# Nanobody substitutions against Pseudomonas ChrR

The target was the anti-ECF sigma factor ChrR from Pseudomonas.

Target sequence: MRIDTSDPLAWQQQDSREICPLFSAKNEQVCLLRLRPDDPLFTQGIDSAELLVLSGQIETAGQSFERGSWMRLPPGTYPDIAAGSQGATVYLKTGHLLDMPTEA

Starting nanobody, numbered sequentially along the chain: QVQLVETGGGLVQAGGSLRLSCAASGNTSSVDMYGWFRQAPGKQRELVAAIFSSGGTDYADSVKGRFTISRDNTKGSVYLQMNSLKPEDTAVYYCAAVVNTTDPDFDMYWGRGTQVTVSS

Folding the sequences together gives this model.
């Protein structure tokens, strides 16, 4: 039996962030996102988002959201949501196309 | 490290059911998420279902209501119950585990996959 413990197909470098696309369709995008300390979660407006913190923490409005925290965000801009001092990894689902095509 | 072995694939008629199993071993206590993914020939891989260490689950819209991901706490196995199968569900199905390390980074581990073929 062969065990694949190092399949790198998932992670793509994007500036200081790493993105692992998990699913992409016209109205449904899912990824894992690695954020370095203080990195903003969103760099542009979103149609909607759901996220689960897998590790580290996400901070917004003076509150910290740690592993196991779910957030649902209506359409809007969220420049103040960022990784905490230890960085964060999140499972991120977004529902609508932004101005750029994300389907390959 | 986490090792993953999928079983349960096969040929099934449309409308039928199939249950995939993923035997997980190694440092499974550190797994944050298990997922089932699928890849049809010439298509991108796609997440089908996820189960989180918290017990929560998430599904791709195309399988919601037909597929159920679950985990057996005693065996450390992850399952995908697939009902009302359609020809478009034909793909290789992969089990994956997302694991945190002692550093802030984490790794993703994959099984070798199991073929599911749904005939019309």
């Amino acid at each position: 039996m062969r065990i694949d413990t190092s399949d790198p197909l998932a992670w793509q470098q994007q500036d200081s962030r790493e993105i692992c696309p998990l699913f992409s369709a016209k109205n449904e995008q899912v990824c894992l996102l690695r954020l370095r300390p203080d990195d903003p979660l969103f760099t542009q407006g979103i149609d909607s988002a759901e996220l689960l913190v897998l590790s580290g923490q996400i901070e917004t409005a003076g509150q910290s959201f740690e592993r196991g925290s779910w957030m649902r965000l209506p359409p809007g801009t969220y420049p103040d949501i960022a990784a905490g001092s230890q960085g964060a990894t999140v499972y991120l689902k977004t529902g609508h196309l932004l101005d750029m095509p994300t389907e390959a | 490290q986490v090792q993953l072995v999928e079983t349960g694939g096969g040929l099934v008629q449309a409308g039928g059911s199939l249950r995939l199993s993923c035997a997980a071993s190694g440092n499974t206590s550190s797994v944050d998420m298990y997922g089932w993914f699928r890849q049809a020939p010439g298509k991108q891989r796609e997440l089908v279902a996820a189960i989180f260490s918290s017990g929560g689950t998430d599904y791709a819209d195309s399988v919601k209501g037909r597929f159920t991901i679950s985990r057996d706490n005693t065996k450390g196995s992850v399952y995908l119950q697939m009902n009302s199968l359609k020809p478009e569900d034909t793909a290789v199905y992969y089990c994956a585990a997302v694991v945190n390390t002692t550093d802030p980074d984490f790794d993703m581990y994959w099984g070798r996959g199991t073929q599911v073929t749904v005939s019309s």

All structures and binding effects described here were computed predictions, not laboratory measurements.

## CDR3 and CDR1

The first design put proline in place of the binder's Asp103, a CDR3 residue with no consistent target contact. With the starting nanobody as the reference, this raised predicted affinity. The binder shifted, and Pro103 rested against target Ser55 and Gly56. Binder Asn100 also reached target Ser55, and binder Pro104 met target Arg34 and Leu35, while binder Met108 left target Cys20. Proline restricts the backbone, so it may have favored a loop shape that fitted this surface. This design became the reference.

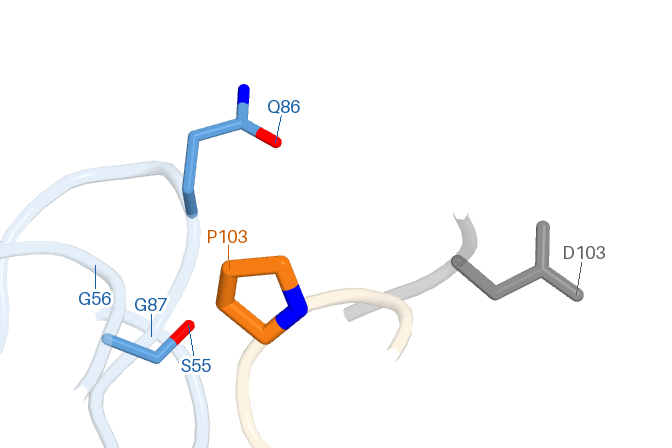
Proline (orange) in place of Asp103 (gray), with target Ser55, Gly56, Gln86 and Gly87 (blue) and the old binder laid onto the new pose. These views use one predicted model apiece and draw its polar contacts as dashes; a bond that most other predictions lack is treated as absent in the text.

The next design combined isoleucine in place of Val31 in CDR1 with valine in place of Asn100 in CDR3. Val31 had no regular partner, while Asn100 touched target Leu54 and Ser55 and hydrogen-bonded to the Leu54 backbone. Together, the substitutions made for a better predicted binder. Ile31 found no lasting contact, and Val100 kept both neighbors without the hydrogen bond. A small nonpolar group plausibly suited target Leu54, but neither substitution was tested alone. Both were carried into the new reference.

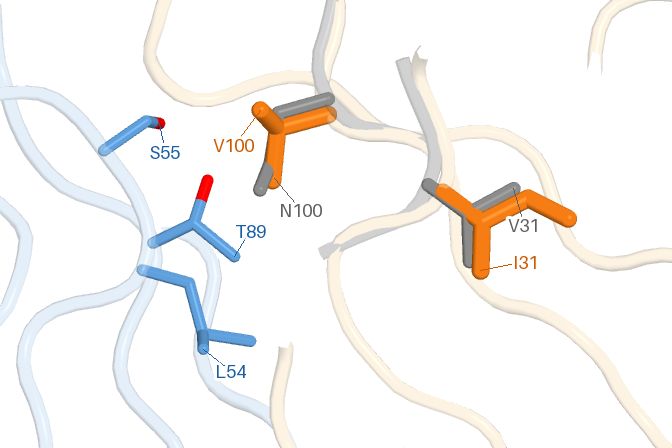
Valine in place of Asn100 and isoleucine in place of Val31, with target Leu54, Ser55 and Thr89.

Glutamine was then tried in place of CDR3's Phe106, whose ring lay against target Trp11, Leu32, Arg34 and Thr89. The modelled interaction lost a great deal of strength against the reference, so phenylalanine stayed. The binder adopted a different pose, with Gln106 only grazing target Arg72. A flexible polar amide was probably a poor replacement for a broad hydrophobic ring beside tryptophan and leucine.

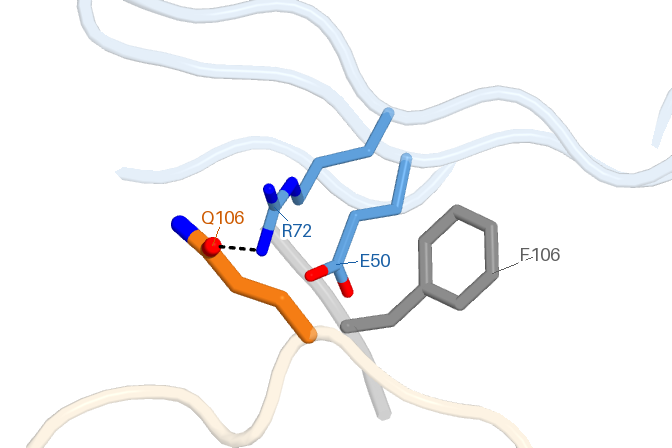
Glutamine in place of Phe106, with target Glu50 and Arg72 and the old binder laid onto the new pose.

## CDR2 and CDR3 along the target's strands

Another design had tyrosine in place of Asp58 in CDR2. The aspartate sat against target Tyr91 and Lys93, making a hydrogen bond to the first and a salt bridge to the second, despite the nearby negative charge of target Glu50. In the model, tyrosine appeared to leave the nanobody much worse at binding, and it was dropped. No reliable pose emerged, so the new contacts were unknown. Losing the charge pair and adding bulk were both plausible causes.

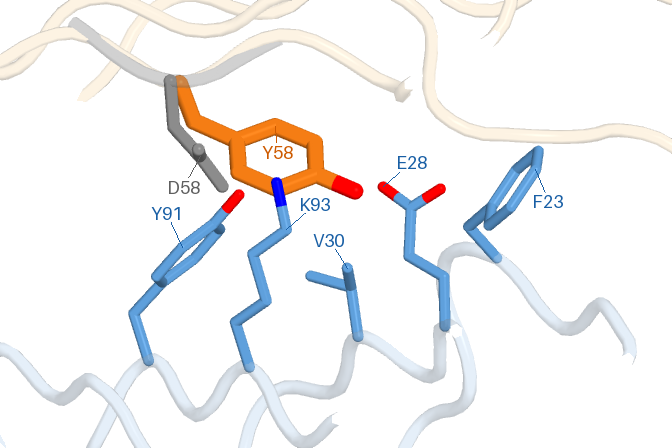
Tyrosine in place of Asp58, laid onto the reference pose, with target Phe23, Glu28, Val30, Tyr91 and Lys93.

Phenylalanine went in place of CDR3's Pro103, which in the reference touched target Ser55, Gly56 and Gln86. Predicted affinity fell far below baseline, and proline was kept. The model could not place this variant with confidence. A large ring may have fitted poorly against these residues, or the loop may have needed proline's constraint.

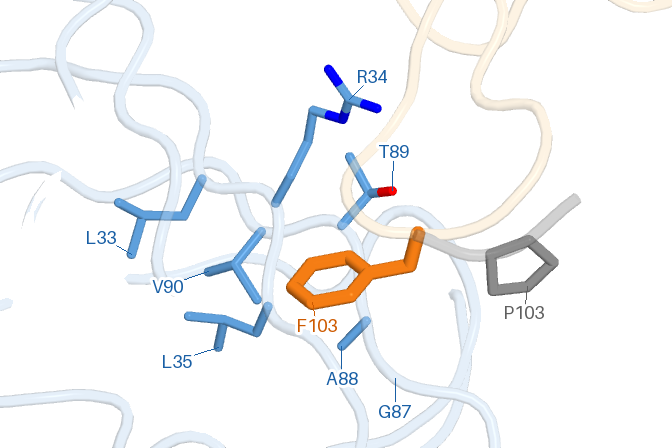
Phenylalanine in place of Pro103, laid onto the reference pose, with target residues including Arg34, Leu35, Gly87 and Thr89.

One position along, leucine was put in place of Pro104, which contacted target Arg34, Leu35 and Ala88 and made a backbone hydrogen bond to target Thr89. This made for a worse predicted binder and was not kept. Leu104 touched target Pro37 and hydrogen-bonded through its backbone to target Arg34. Binder Pro103 took over the bonding to target Thr89 and met target Gly87, while binder Phe106 lost target Arg34. The loop apparently rearranged into a less favorable fit despite its new hydrogen bonds.

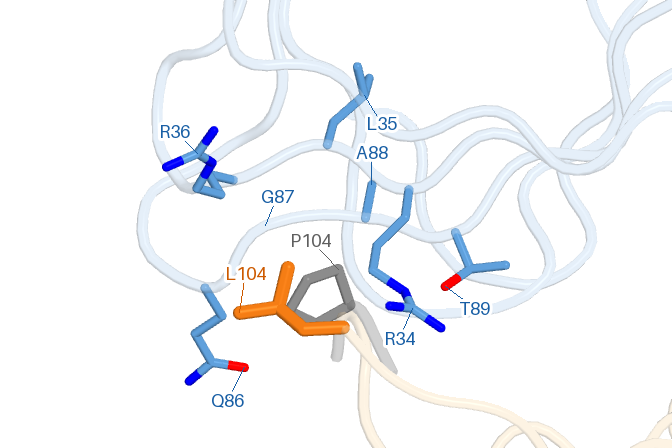
Leucine in place of Pro104, with target residues including Arg34, Leu35, Ala88 and Thr89.

A CDR2 design paired isoleucine in place of Phe52 with arginine in place of Asp58. Phe52 covered target Leu52, Leu54 and Tyr91, and Asp58 bonded to target Tyr91 and Lys93. The computed interaction was far weaker than that of the reference, and neither substitution was retained. There was no dependable pose to inspect. Arginine could have repelled target Lys93, and isoleucine could have covered less of the hydrophobic patch, but their effects could not be separated.

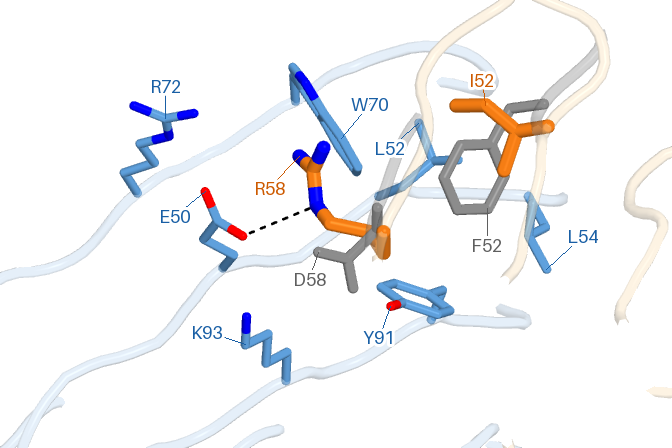
Arginine in place of Asp58 and isoleucine in place of Phe52, with target residues including Glu50, Leu52, Leu54, Tyr91 and Lys93.

## Around target Leu54, Tyr91 and Lys93

Leucine was tried in place of CDR3's Val100, which leaned on target Leu54 and Ser55. In the model, this left the nanobody worse at binding, so valine remained. Leu100 kept target Leu54 but exchanged Ser55 for Thr89. Elsewhere, binder Ser53 gained a hydrogen bond to target Arg67, and binder Trp110 lost target Pro8. The longer side chain may have disturbed how the wider interface was seated.

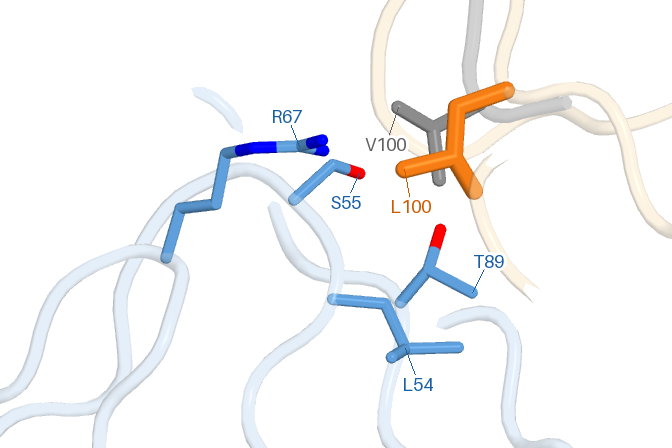
Leucine in place of Val100, with target Leu54, Ser55, Arg67 and Thr89.

In CDR1, tyrosine went in place of Met33, which rested on target Tyr91. Relative to the reference, this sharply lowered predicted affinity, and it was discarded. The binder's placement became too uncertain to assign contacts. Flexible methionine perhaps fitted a space that a wide, rigid ring could not.

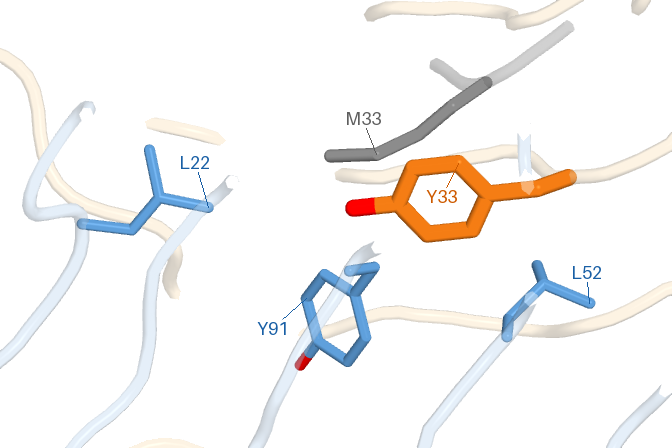
Tyrosine in place of Met33, with target Leu22, Leu52 and Tyr91.

The next design had asparagine in place of CDR2's Tyr59, whose backbone hydrogen-bonded to target Lys93. The result was predicted to be a worse binder, and tyrosine stayed. Asn59 made the same backbone bond, so the contacts did not explain the loss.

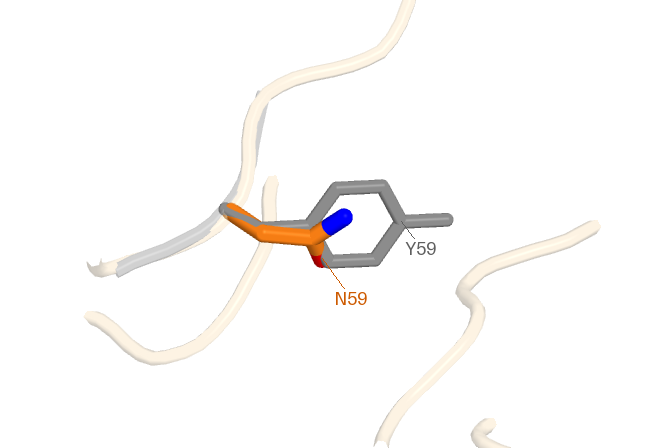
Asparagine in place of Tyr59, with no target residue near enough to be drawn.

## Aromatic contacts of CDR3 and CDR2

Leucine was put in place of Phe106, the CDR3 ring against target Trp11, Leu32, Arg34 and Thr89. The modelled interaction lost strength, leaving the reference unchanged. Of those partners, Leu106 reached only Trp11. Taken with the glutamine result, this suggested that hydrophobicity helped here, but that spanning the patch also took the ring's size and shape.

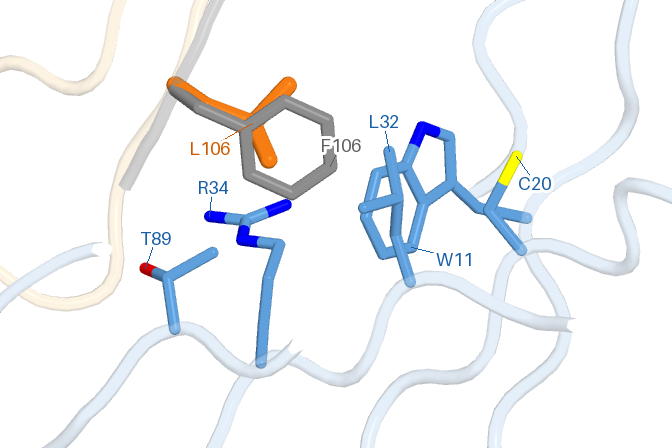
Leucine in place of Phe106, with target Trp11, Cys20, Leu32, Arg34 and Thr89.

Leucine was also tried in place of Phe52, the CDR2 ring over target Leu52, Leu54 and Tyr91. In the model, the nanobody appeared far worse at binding, and the substitution was set aside. The new leucine held on to target Leu52 alone, and binder Phe106 lost target Arg34. The smaller side chain was probably unable to bridge the patch.

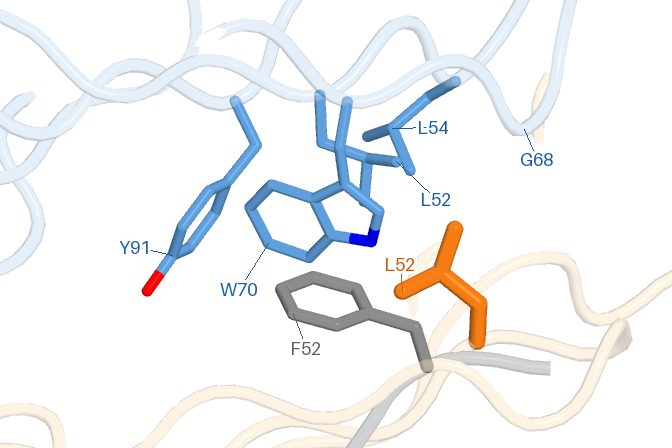
Leucine in place of binder Phe52, with target Leu52, Leu54, Gly68, Trp70 and Tyr91.

## The CDR3 tip and the CDR1 edge

Tryptophan went in place of CDR3's Asp105, which formed a salt bridge with target Arg34. Predicted affinity dropped far below that of the reference, so aspartate was retained. The model settled on no trustworthy pose. Removing the charge pair was a likely cause, although the bulky indole may have contributed.

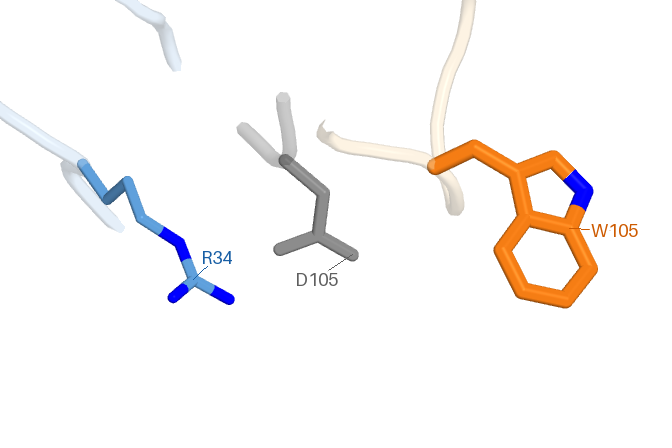
Tryptophan in place of Asp105, laid onto the reference pose, with target Arg34.

Another CDR3 design combined histidine in place of Pro103 with methionine in place of Phe106. The proline touched target Ser55, Gly56 and Gln86, and the phenylalanine touched target Trp11, Leu32, Arg34 and Thr89. The pair made for a much worse predicted binder and was not carried forward. The pose shifted, His103 had no stable contact, and Met106 kept only target Trp11 and Leu32. Binder Pro104 also lost target Leu35 and Ala88, and binder Arg45 lost target Pro8. The loop seemed less well seated, though either substitution could have been responsible.

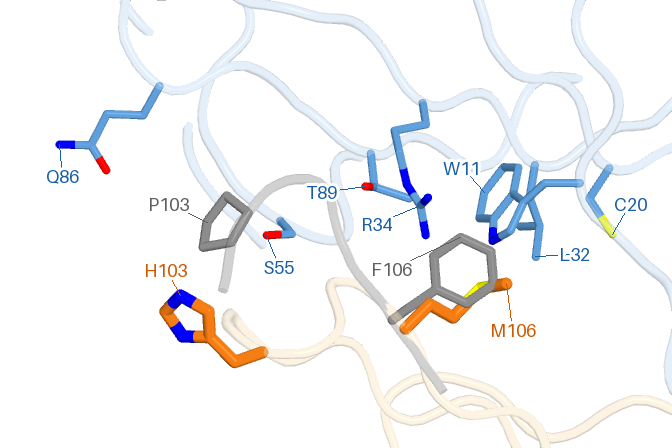
Methionine in place of Phe106 and histidine in place of Pro103, with target residues including Trp11, Leu32, Arg34, Ser55 and Gln86.

Asparagine was tried in place of CDR1's Asp32, which had no persistent target contact in the reference. The computed interaction weakened, and aspartate stayed. Asn32 gained a hydrogen bond to the backbone of target Leu54, while binder Val100 lost contact with that leucine. The new bond may not have repaid the lost packing or the removal of a negative charge.

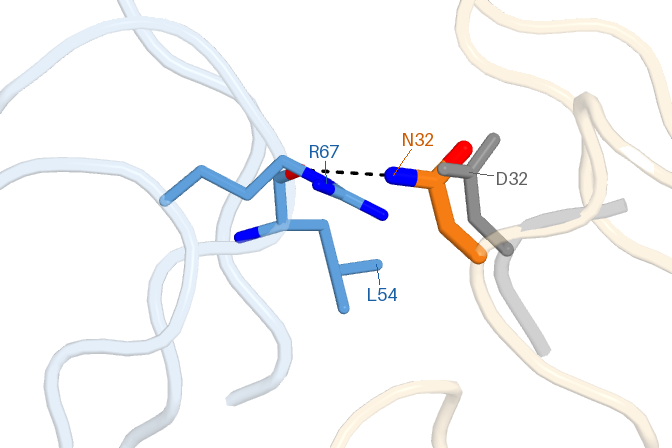
Asparagine in place of Asp32, with target Leu54 and Arg67.

Valine was put in place of CDR3's Pro104, which lay against target Arg34, Leu35 and Ala88 with a backbone bond to target Thr89. In the model, this left the nanobody worse at binding, and proline remained. Val104 touched target Gly87 and made a backbone hydrogen bond to target Arg34. Binder Pro103 bonded to target Thr89 but left Ser55, and binder Ser53 bonded to target Arg67. Binder Val100 and Arg45 lost target Leu54 and Pro8, respectively. As with leucine, the rearrangement suggested that proline held the loop in a more favorable position.

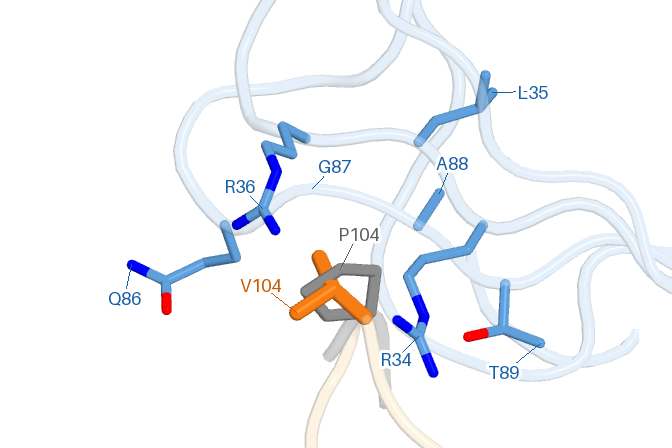
Valine in place of Pro104, with target residues including Arg34, Leu35, Gly87, Ala88 and Thr89.

## The whole interface

The best design carried isoleucine in place of Val31, valine in place of Asn100 and proline in place of Asp103. It was predicted to bind far better than the starting nanobody, with moderate confidence in the modelled interface.

Final sequence: QVQLVETGGGLVQAGGSLRLSCAASGNTSSIDMYGWFRQAPGKQRELVAAIFSSGGTDYADSVKGRFTISRDNTKGSVYLQMNSLKPEDTAVYYCAAVVVTTPPDFDMYWGRGTQVTVSS

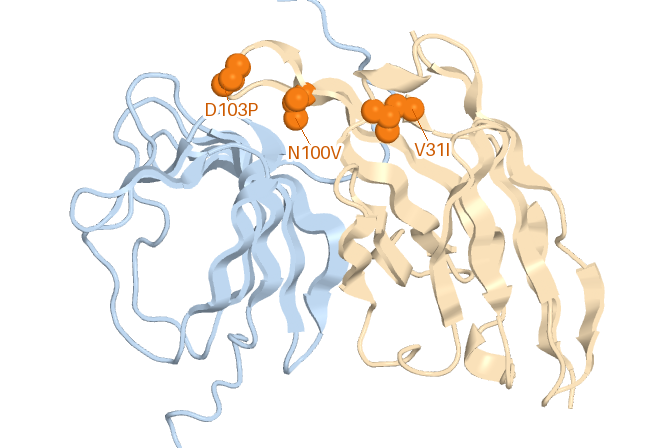
The final complex, with the target in pale blue, the binder in pale orange and binder Ile31, Val100 and Pro103 as orange spheres.

In CDR3, the predictions favored prolines at 103 and 104, an acidic residue at 105 facing target Arg34, and phenylalanine at 106 across target Trp11 and Leu32. Compact valine was preferred to leucine at 100. Around target Tyr91, they favored the binder's flexible Met33, aromatic Phe52 and acidic Asp58, which also paired with target Lys93. Binder Asp32 and Tyr59 were both preferred to asparagine, for less clear reasons. The binder's framework, including Phe37, Glu46, Leu47 and Trp110, covered target Pro8, Leu9, Leu22 and Phe23, but was never varied.

The predictions argued against replacing either proline, shrinking either phenylalanine, putting a large ring at 33, or trading the salt-bridging aspartates for bulky side chains. They also gave no reason to chase new hydrogen bonds at the cost of existing packing.